# Designing a minibinder for a Prochlorococcus DUF1651 protein

The target is a DUF1651 domain-containing protein from Prochlorococcus.

Target sequence: MNHFLINSNRSEVRRFTENRDSEDQFNKYVFIDNGKIVGYLGKEPPLLQKREEFKLEEAREIWKKLISQGWQRTDLFDEKPSD

Starting minibinder: SILREEVVERFRKELRKEAKKEFGDPKLAKEIANEAALFRRALYEQLHRELKKKGKSEEEIKKEGEKLADRFARKVIEAKKEGRSLLELFLEMD

The two are predicted to dock like this:
């Protein structure tokens, strides 16, 4: 499941996703993708440019820092379950 | 440390019991507890690092960690009832 933060001027996103394929039994890792908003907001997926991997606690620190800087959660790019 | 792992294992065991009560499914309860234990370990490591930097004793860190663990366990049950991911919960939790 993907979790997005968008910056205040709606030009950039950060996508947080669990790495479920890690062989490390003690640590959980999270991908953070840096992306740019393209096209009409919510009509096209963001252009993801860079992926970094962090330990879970580091990812939480980054999330909190971005929130403190004015980034907000957004559901605009969420993949809807299809039933 | 050995104390850290003991805290995480107690959390896992207690959460498994509560999840079994709540959902009535022993296999699901085990899965929930195992997943949540990884997030609990990360919370402990983050809290330990932050409080140790502030000069707190190991006893103070343990006490704060237990409060956080109790809050997290309740939120895990709530999140699973609502279909929310534990990652979402972990990133947002104070």
């Amino acid at each position: 499941m993907n979790h997005f933060l968008i910056n205040s001027n709606r030009s950039e996103v950060r996508r947080f996703t669990e790495n479920r394929d890690s062989e490390d039994q003690f640590n959980k890792y999270v991908f953070i993708d840096n992306g740019k908003i393209v096209g009409y907001l919510g009509k096209e997926p963001p252009l993801l440019q860079k992926r970094e991997e962090f330990k879970l606690e580091e990812a939480r620190e980054i999330w909190k820092k971005l929130i403190s800087q004015g980034w907000q959660r957004t559901d605009l790019f969420d993949e809807k379950p299809s039933d | 440390s050995i104390l850290r792992e003991e805290v995480v294992e107690r959390f896992r065991k207690e959460l498994r019991k509560e999840a079994k009560k709540e959902f009535g499914d022993p296999k699901l309860a085990k899965e929930i507890a195992n997943e949540a234990a990884l997030f609990r370990r990360a919370l402990y490591e983050q809290l330990h690092r932050e409080l140790k930097k502030k000069g707190k004793s190991e006893e103070e860190i343990k006490k704060e960690g237990e409060k956080l663990a109790d809050r997290f366990a309740r939120k895990v049950i709530e999140a699973k009832k609502e279909g929310r991911s534990l990652l979402e919960l972990f990133l947002e939790m104070d």

All structures and binding effects described here are computed predictions, not measurements.

Step 1. The predicted effect on affinity of changing binder Glu45 to Met is negligible. Glu45, on helix 2, only grazes the target's Glu57, whereas methionine rests against it. Elsewhere, binder Arg41 loses its hydrogen bond to the backbone of target Phe26, so the gain and the loss may cancel. The starting design remains the current lead.

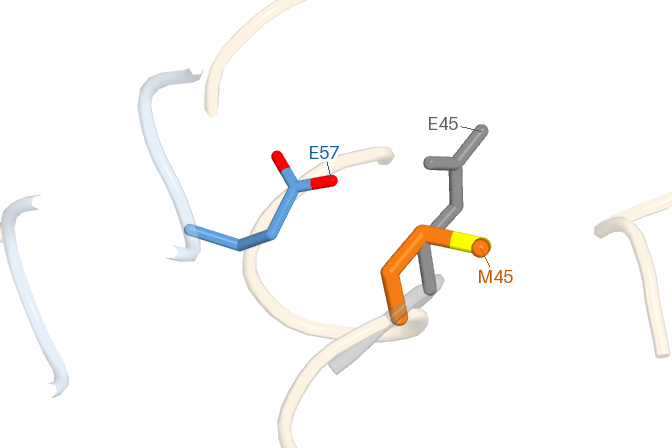
Binder Glu45 to Met beside target Glu57, with the old side chain in gray, the new one in orange and the target in blue. Throughout, dashed lines are the polar contacts of just the one model drawn; the description keeps to bonds found in a majority of the models.

Step 2. When binding is modelled for the Leu87 to Lys variant, it comes out far weaker than for the current lead. Leu87, on binder helix 4, nestles against His3, Thr17 and Glu18 on the target's strands. With lysine there is no reliable bound structure to inspect, but a plausible cost is pulling a charge away from water into a spot that suits a hydrophobic side chain. Leu87 stays.

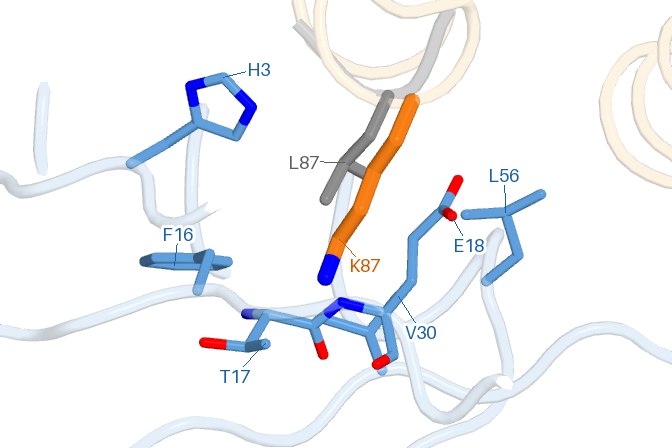
Binder Leu87 to Lys, overlaid on the earlier design's pose, with target His3, Phe16, Thr17, Glu18, Val30 and Leu56.

Step 3. Phe39 to Ile, on binder helix 2, is expected to weaken binding. The phenylalanine lies against both Lys28 and Leu56 of the target, while the shorter isoleucine reaches only Leu56. Binder Glu35 picks up a salt bridge to target Lys28, but binder Arg41 loses its hydrogen bond to the target backbone. The reach of the aromatic ring appears to matter, and Phe39 is retained.

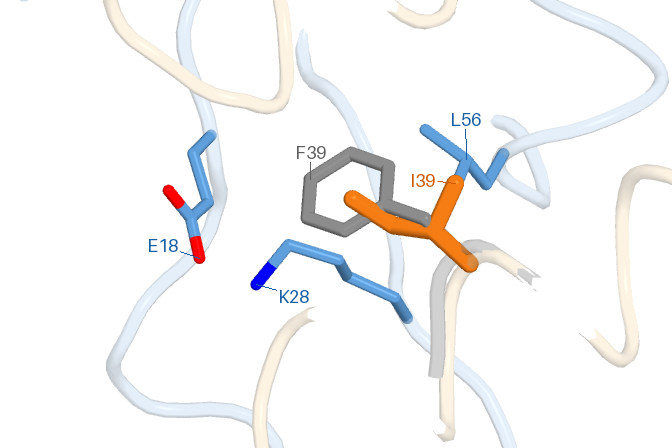
Binder Phe39 to Ile, with target Glu18, Lys28 and Leu56.

Step 4. The computed effect of Ser85 to Lys on affinity is detrimental. From a binder loop, the serine hydrogen bonds to target His3. Lysine trades that bond for contact with target Met1 and brings a positive charge near target Arg20, while binder Glu88 loses its packing against target Arg73. The missing bond and the repulsion could both contribute, and the substitution is dropped.

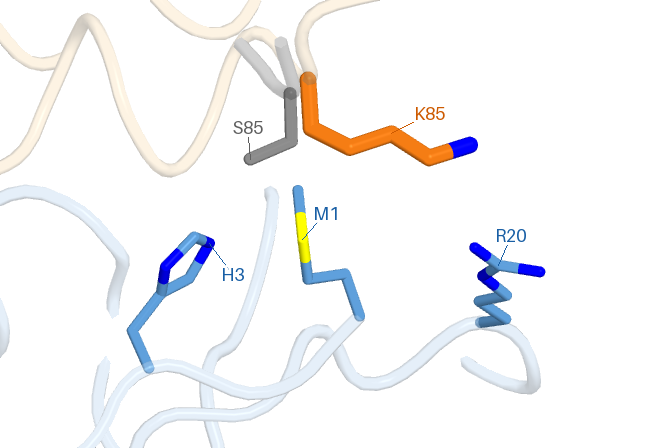
Binder Ser85 to Lys, with target Met1, His3 and Arg20.

Step 5. Assessed against the target, the Leu87 to Tyr variant is predicted to bind far less strongly than the current lead. Once again, no convincing bound arrangement emerges. Tyrosine is uncharged, so charge cannot be the whole story at this binder position. The space beside target His3, Thr17 and Glu18 probably suits leucine's compact, nonpolar shape, and leucine is kept.

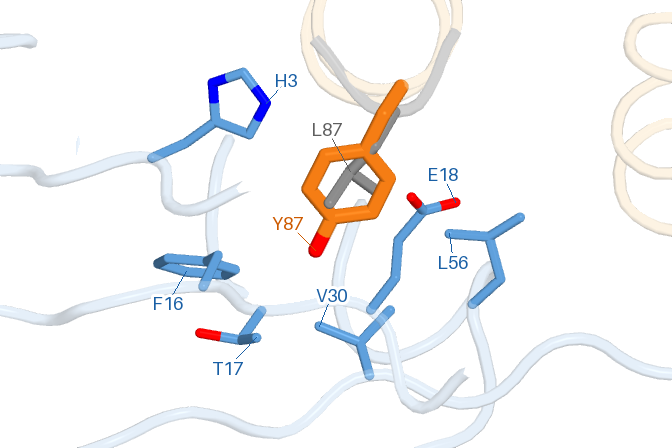
Binder Leu87 to Tyr, with target His3, Phe16, Thr17, Glu18, Val30 and Leu56.

Step 6. Leu91 to Pro, on binder helix 4, is expected to weaken binding severely. The leucine sits against target Phe16, Arg60 and Trp63, and the proline variant cannot be placed on the target with any certainty. Proline offers less hydrophobic reach and lacks the backbone NH that helices use for hydrogen bonding, so it may spoil both the packing and the local fold. It is discarded.

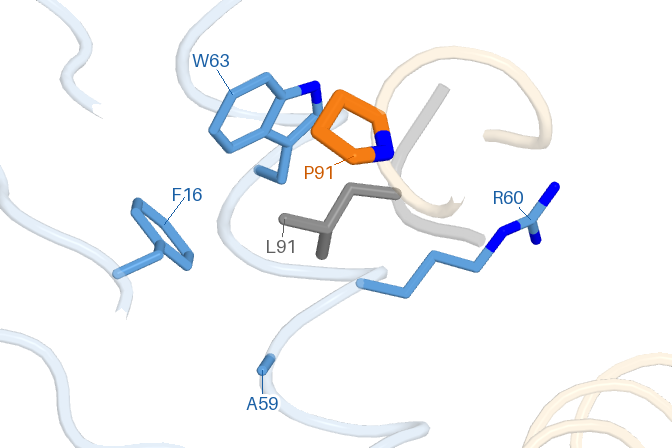
Binder Leu91 to Pro, overlaid on the earlier design's pose, with target Phe16, Ala59, Arg60 and Trp63.

Step 7. For Gln46 to Glu, the predicted effect on affinity is beneficial. The glutamine, on binder helix 2, leans on target Arg60 and hydrogen bonds to it. Glutamate has nearly the same shape and keeps the packing, while its negative charge forms salt bridges with target Arg60 and Lys64. An unfavorable pairing of binder Glu50 with target Glu61 also disappears. Better charge matching is the likely reason, and this variant becomes the current lead.

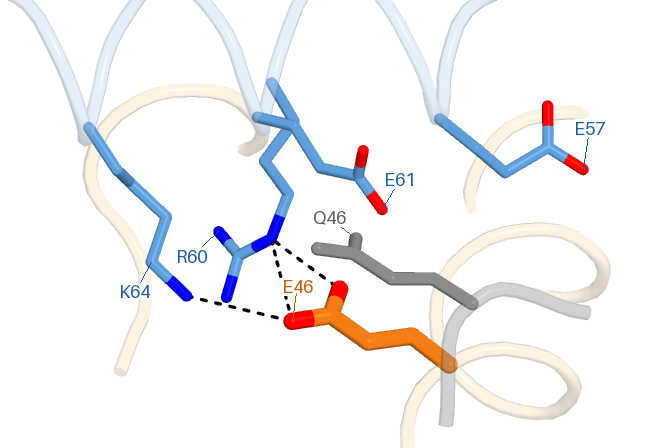
Binder Gln46 to Glu, with target Glu57, Arg60, Glu61 and Lys64.

Step 8. Modelled with the target, the Glu35 to Phe variant binds less strongly than the current lead. Glu35, on binder helix 2, sits near the similarly charged target Glu18, and phenylalanine replaces that repulsion with packing against target Glu18 and Lys28. However, binder Phe39 loses touch with target Lys28, binder Ala42 with target Leu56, and binder Arg41 gives up its hydrogen bond to target Phe26. The new ring seems to disturb more than it adds, so Glu35 stays.

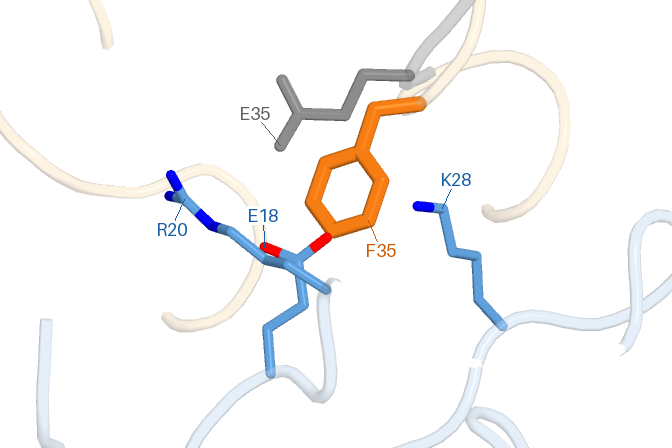
Binder Glu35 to Phe, with target Glu18, Arg20 and Lys28.

Step 9. Leu38 to His is expected to leave binding about as it is. In the current lead, this leucine on binder helix 2 touches target Phe26 and Lys28, and histidine keeps only the Lys28 contact. That suggests the position tolerates a more polar side chain and gains little from touching Phe26. The substitution is not carried forward.

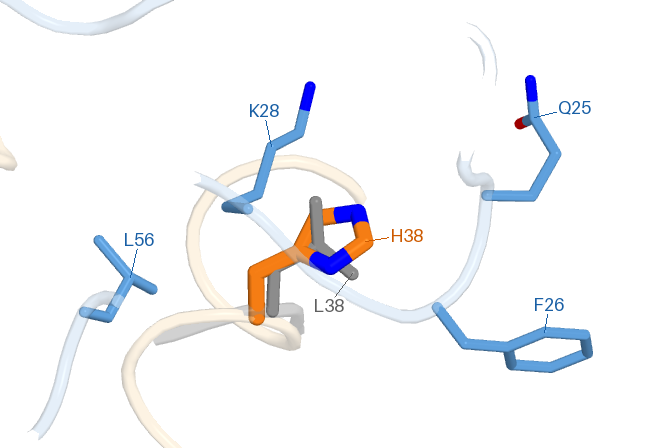
Binder Leu38 to His, with target Gln25, Phe26, Lys28 and Leu56.

Step 10. The modelled effect of Glu45 to Asn on affinity is favorable. In the current lead, binder Glu45 holds its negative charge close to target Glu57. The neutral asparagine only brushes that residue, and binder Arg49, a helical turn away, now forms a salt bridge with it. Methionine also removed the charge without benefit, though before Glu46 was in place, so the new bridge may matter as well as the relief of repulsion. The current lead now carries Asn45 and Glu46.

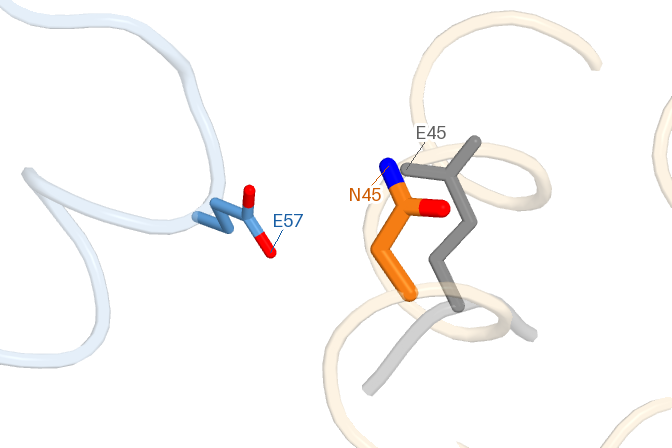
Binder Glu45 to Asn, with target Glu57.

Step 11. When the Phe39 to Tyr variant is assessed, its predicted binding roughly matches the current lead's. Tyrosine preserves the ring's contacts with target Lys28 and Leu56, which fits the idea that this binder position prefers an aromatic side chain. Binder Asn45 settles against target Glu57, and the bridge from binder Glu46 to target Lys64, absent from the current lead's model, returns. Neither brings a clear advantage, so Phe39 remains.

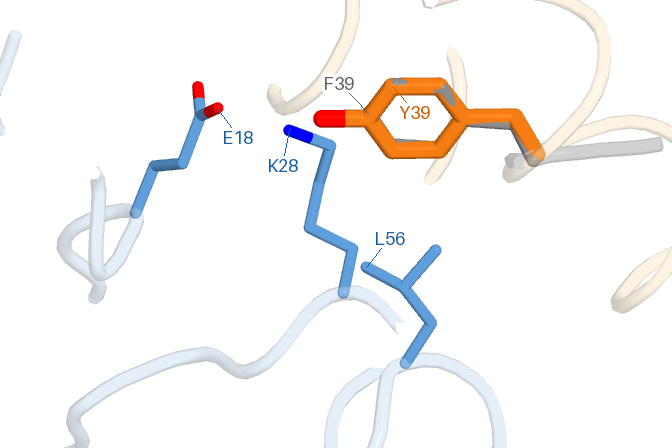
Binder Phe39 to Tyr, with target Glu18, Lys28 and Leu56.

Step 12. Asn45 to Thr is expected to make little difference to binding. Both binder side chains are small, polar and neutral, and both make only glancing contact with target Glu57. The salt bridge from binder Arg49 to that glutamate is lost at no evident cost, which cautions against crediting it alone for step 10. The current lead keeps Asn45.

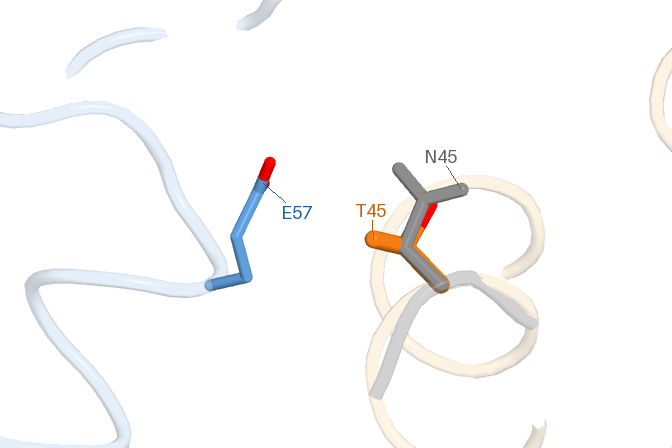
Binder Asn45 to Thr, with target Glu57.

Step 13. The predicted effect of Leu91 to Lys on affinity is strongly detrimental. Binder Leu91 is tucked among target Phe16, Ala59, Arg60 and Trp63, and the lysine variant yields no trustworthy complex. Unlike proline, lysine is comfortable in a helix, so the two results together point to a need for hydrophobic packing here. A positive charge beside target Arg60 could add to the penalty. Leu91 is retained.

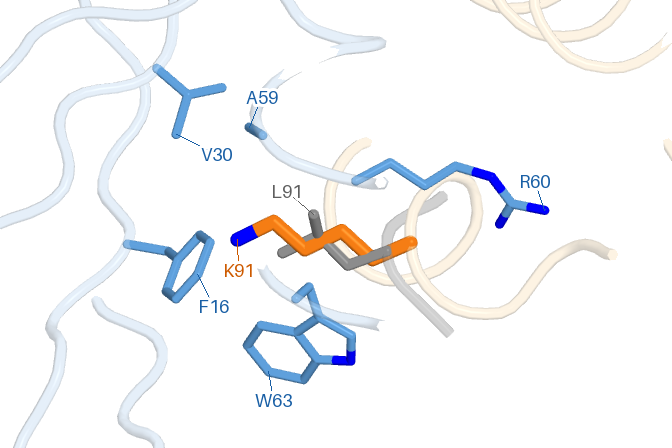
Binder Leu91 to Lys, overlaid on the earlier design's pose, with target Phe16, Val30, Ala59, Arg60 and Trp63.

Step 14. In the computed comparison, the Phe90 to Tyr variant binds about as strongly as the current lead. On binder helix 4, either ring lies against target Leu56 and Arg60, and the residue's backbone hydrogen bonds to Arg60. The neighboring contacts gained in step 11 appear here too. The added hydroxyl seems tolerated without being useful, and Phe90 stays.

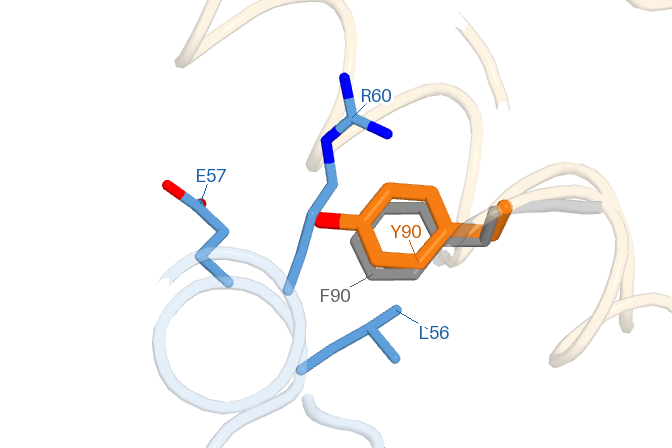
Binder Phe90 to Tyr, with target Leu56, Glu57 and Arg60.

Step 15. Phe90 to Leu is expected to weaken binding greatly. Leucine still touches target Leu56 and Arg60 and keeps the backbone hydrogen bond. Binder Arg49 loses its bridge to target Glu57, but that was harmless in step 12, so the contacts do not explain so large a drop. Since tyrosine is tolerated, a broad, flat ring may be what counts. The substitution is rejected.

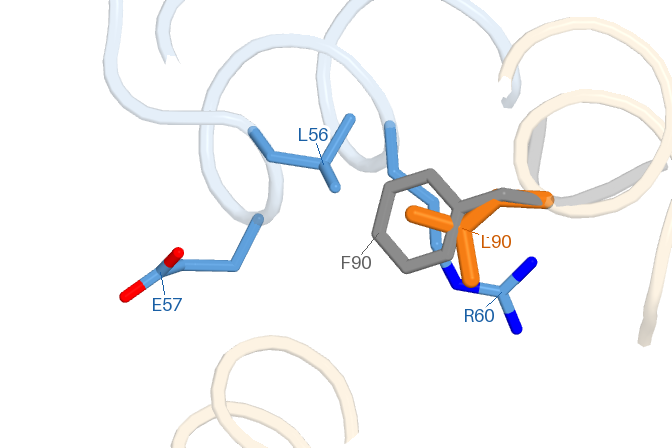
Binder Phe90 to Leu, with target Leu56, Glu57 and Arg60.

Step 16. The computed effect of Glu88 to Leu on affinity is beneficial. Glu88, on binder helix 4, formed a salt bridge with target Arg73 in the starting design, but in the current lead it only rests against target His3. Leucine keeps that contact and also reaches target Trp63 and Arg73, while binder Asn45 draws closer to target Glu57. It probably extends the hydrophobic patch of binder Leu87 and Leu91, and it joins the current lead.

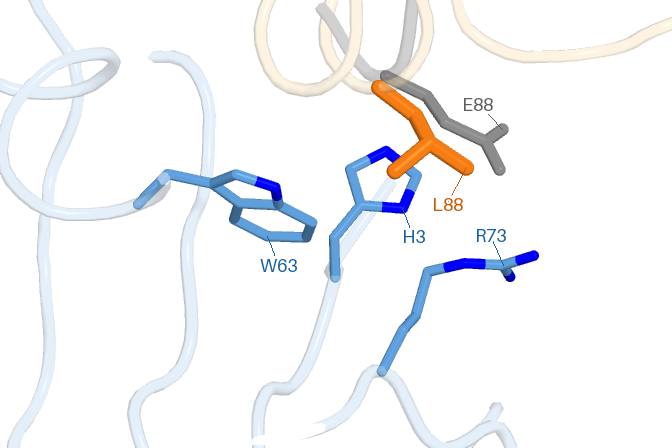
Binder Glu88 to Leu, with target His3, Trp63 and Arg73.

The best design overall combines Gln46 to Glu, Glu45 to Asn and Glu88 to Leu. It is predicted to bind far better than the starting design, and its interface is modelled with confidence.

Final minibinder: SILREEVVERFRKELRKEAKKEFGDPKLAKEIANEAALFRRALYNELHRELKKKGKSEEEIKKEGEKLADRFARKVIEAKKEGRSLLLLFLEMD

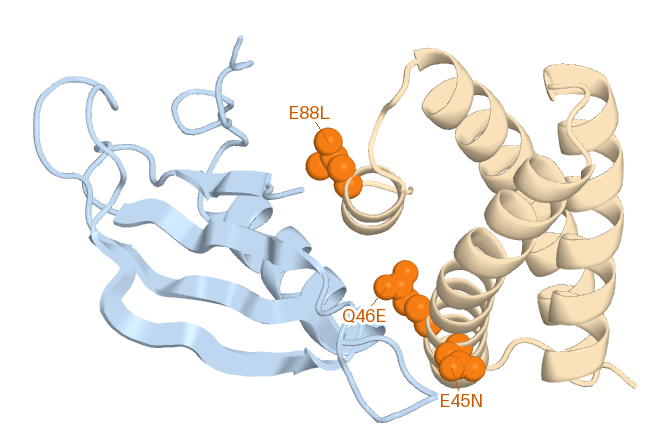
The final complex, with the target in pale blue, the binder in pale orange and the substituted side chains Asn45, Glu46 and Leu88 as orange spheres.

For this target, the predictions favor a hydrophobic face on binder helix 4. Leucines at 87, 88 and 91 cover the target surface around His3, Phe16 and Trp63, and an aromatic ring at 90 lies against target Leu56 and Arg60. Nearby, binder Ser85 supplies a hydrogen bond to target His3. On binder helix 2, they favor an aromatic ring at 39 against target Lys28 and Leu56, a small neutral residue at 45 beside target Glu57, and glutamate at 46 facing target Arg60 and Lys64. Position 38 accepts either leucine or histidine.

The predictions argue most strongly against lysine or tyrosine at binder position 87, proline or lysine at 91, and leucine in place of the ring at 90. They also disfavor lysine at 85, isoleucine at 39 and phenylalanine at 35, each of which gains new contacts while giving up existing ones.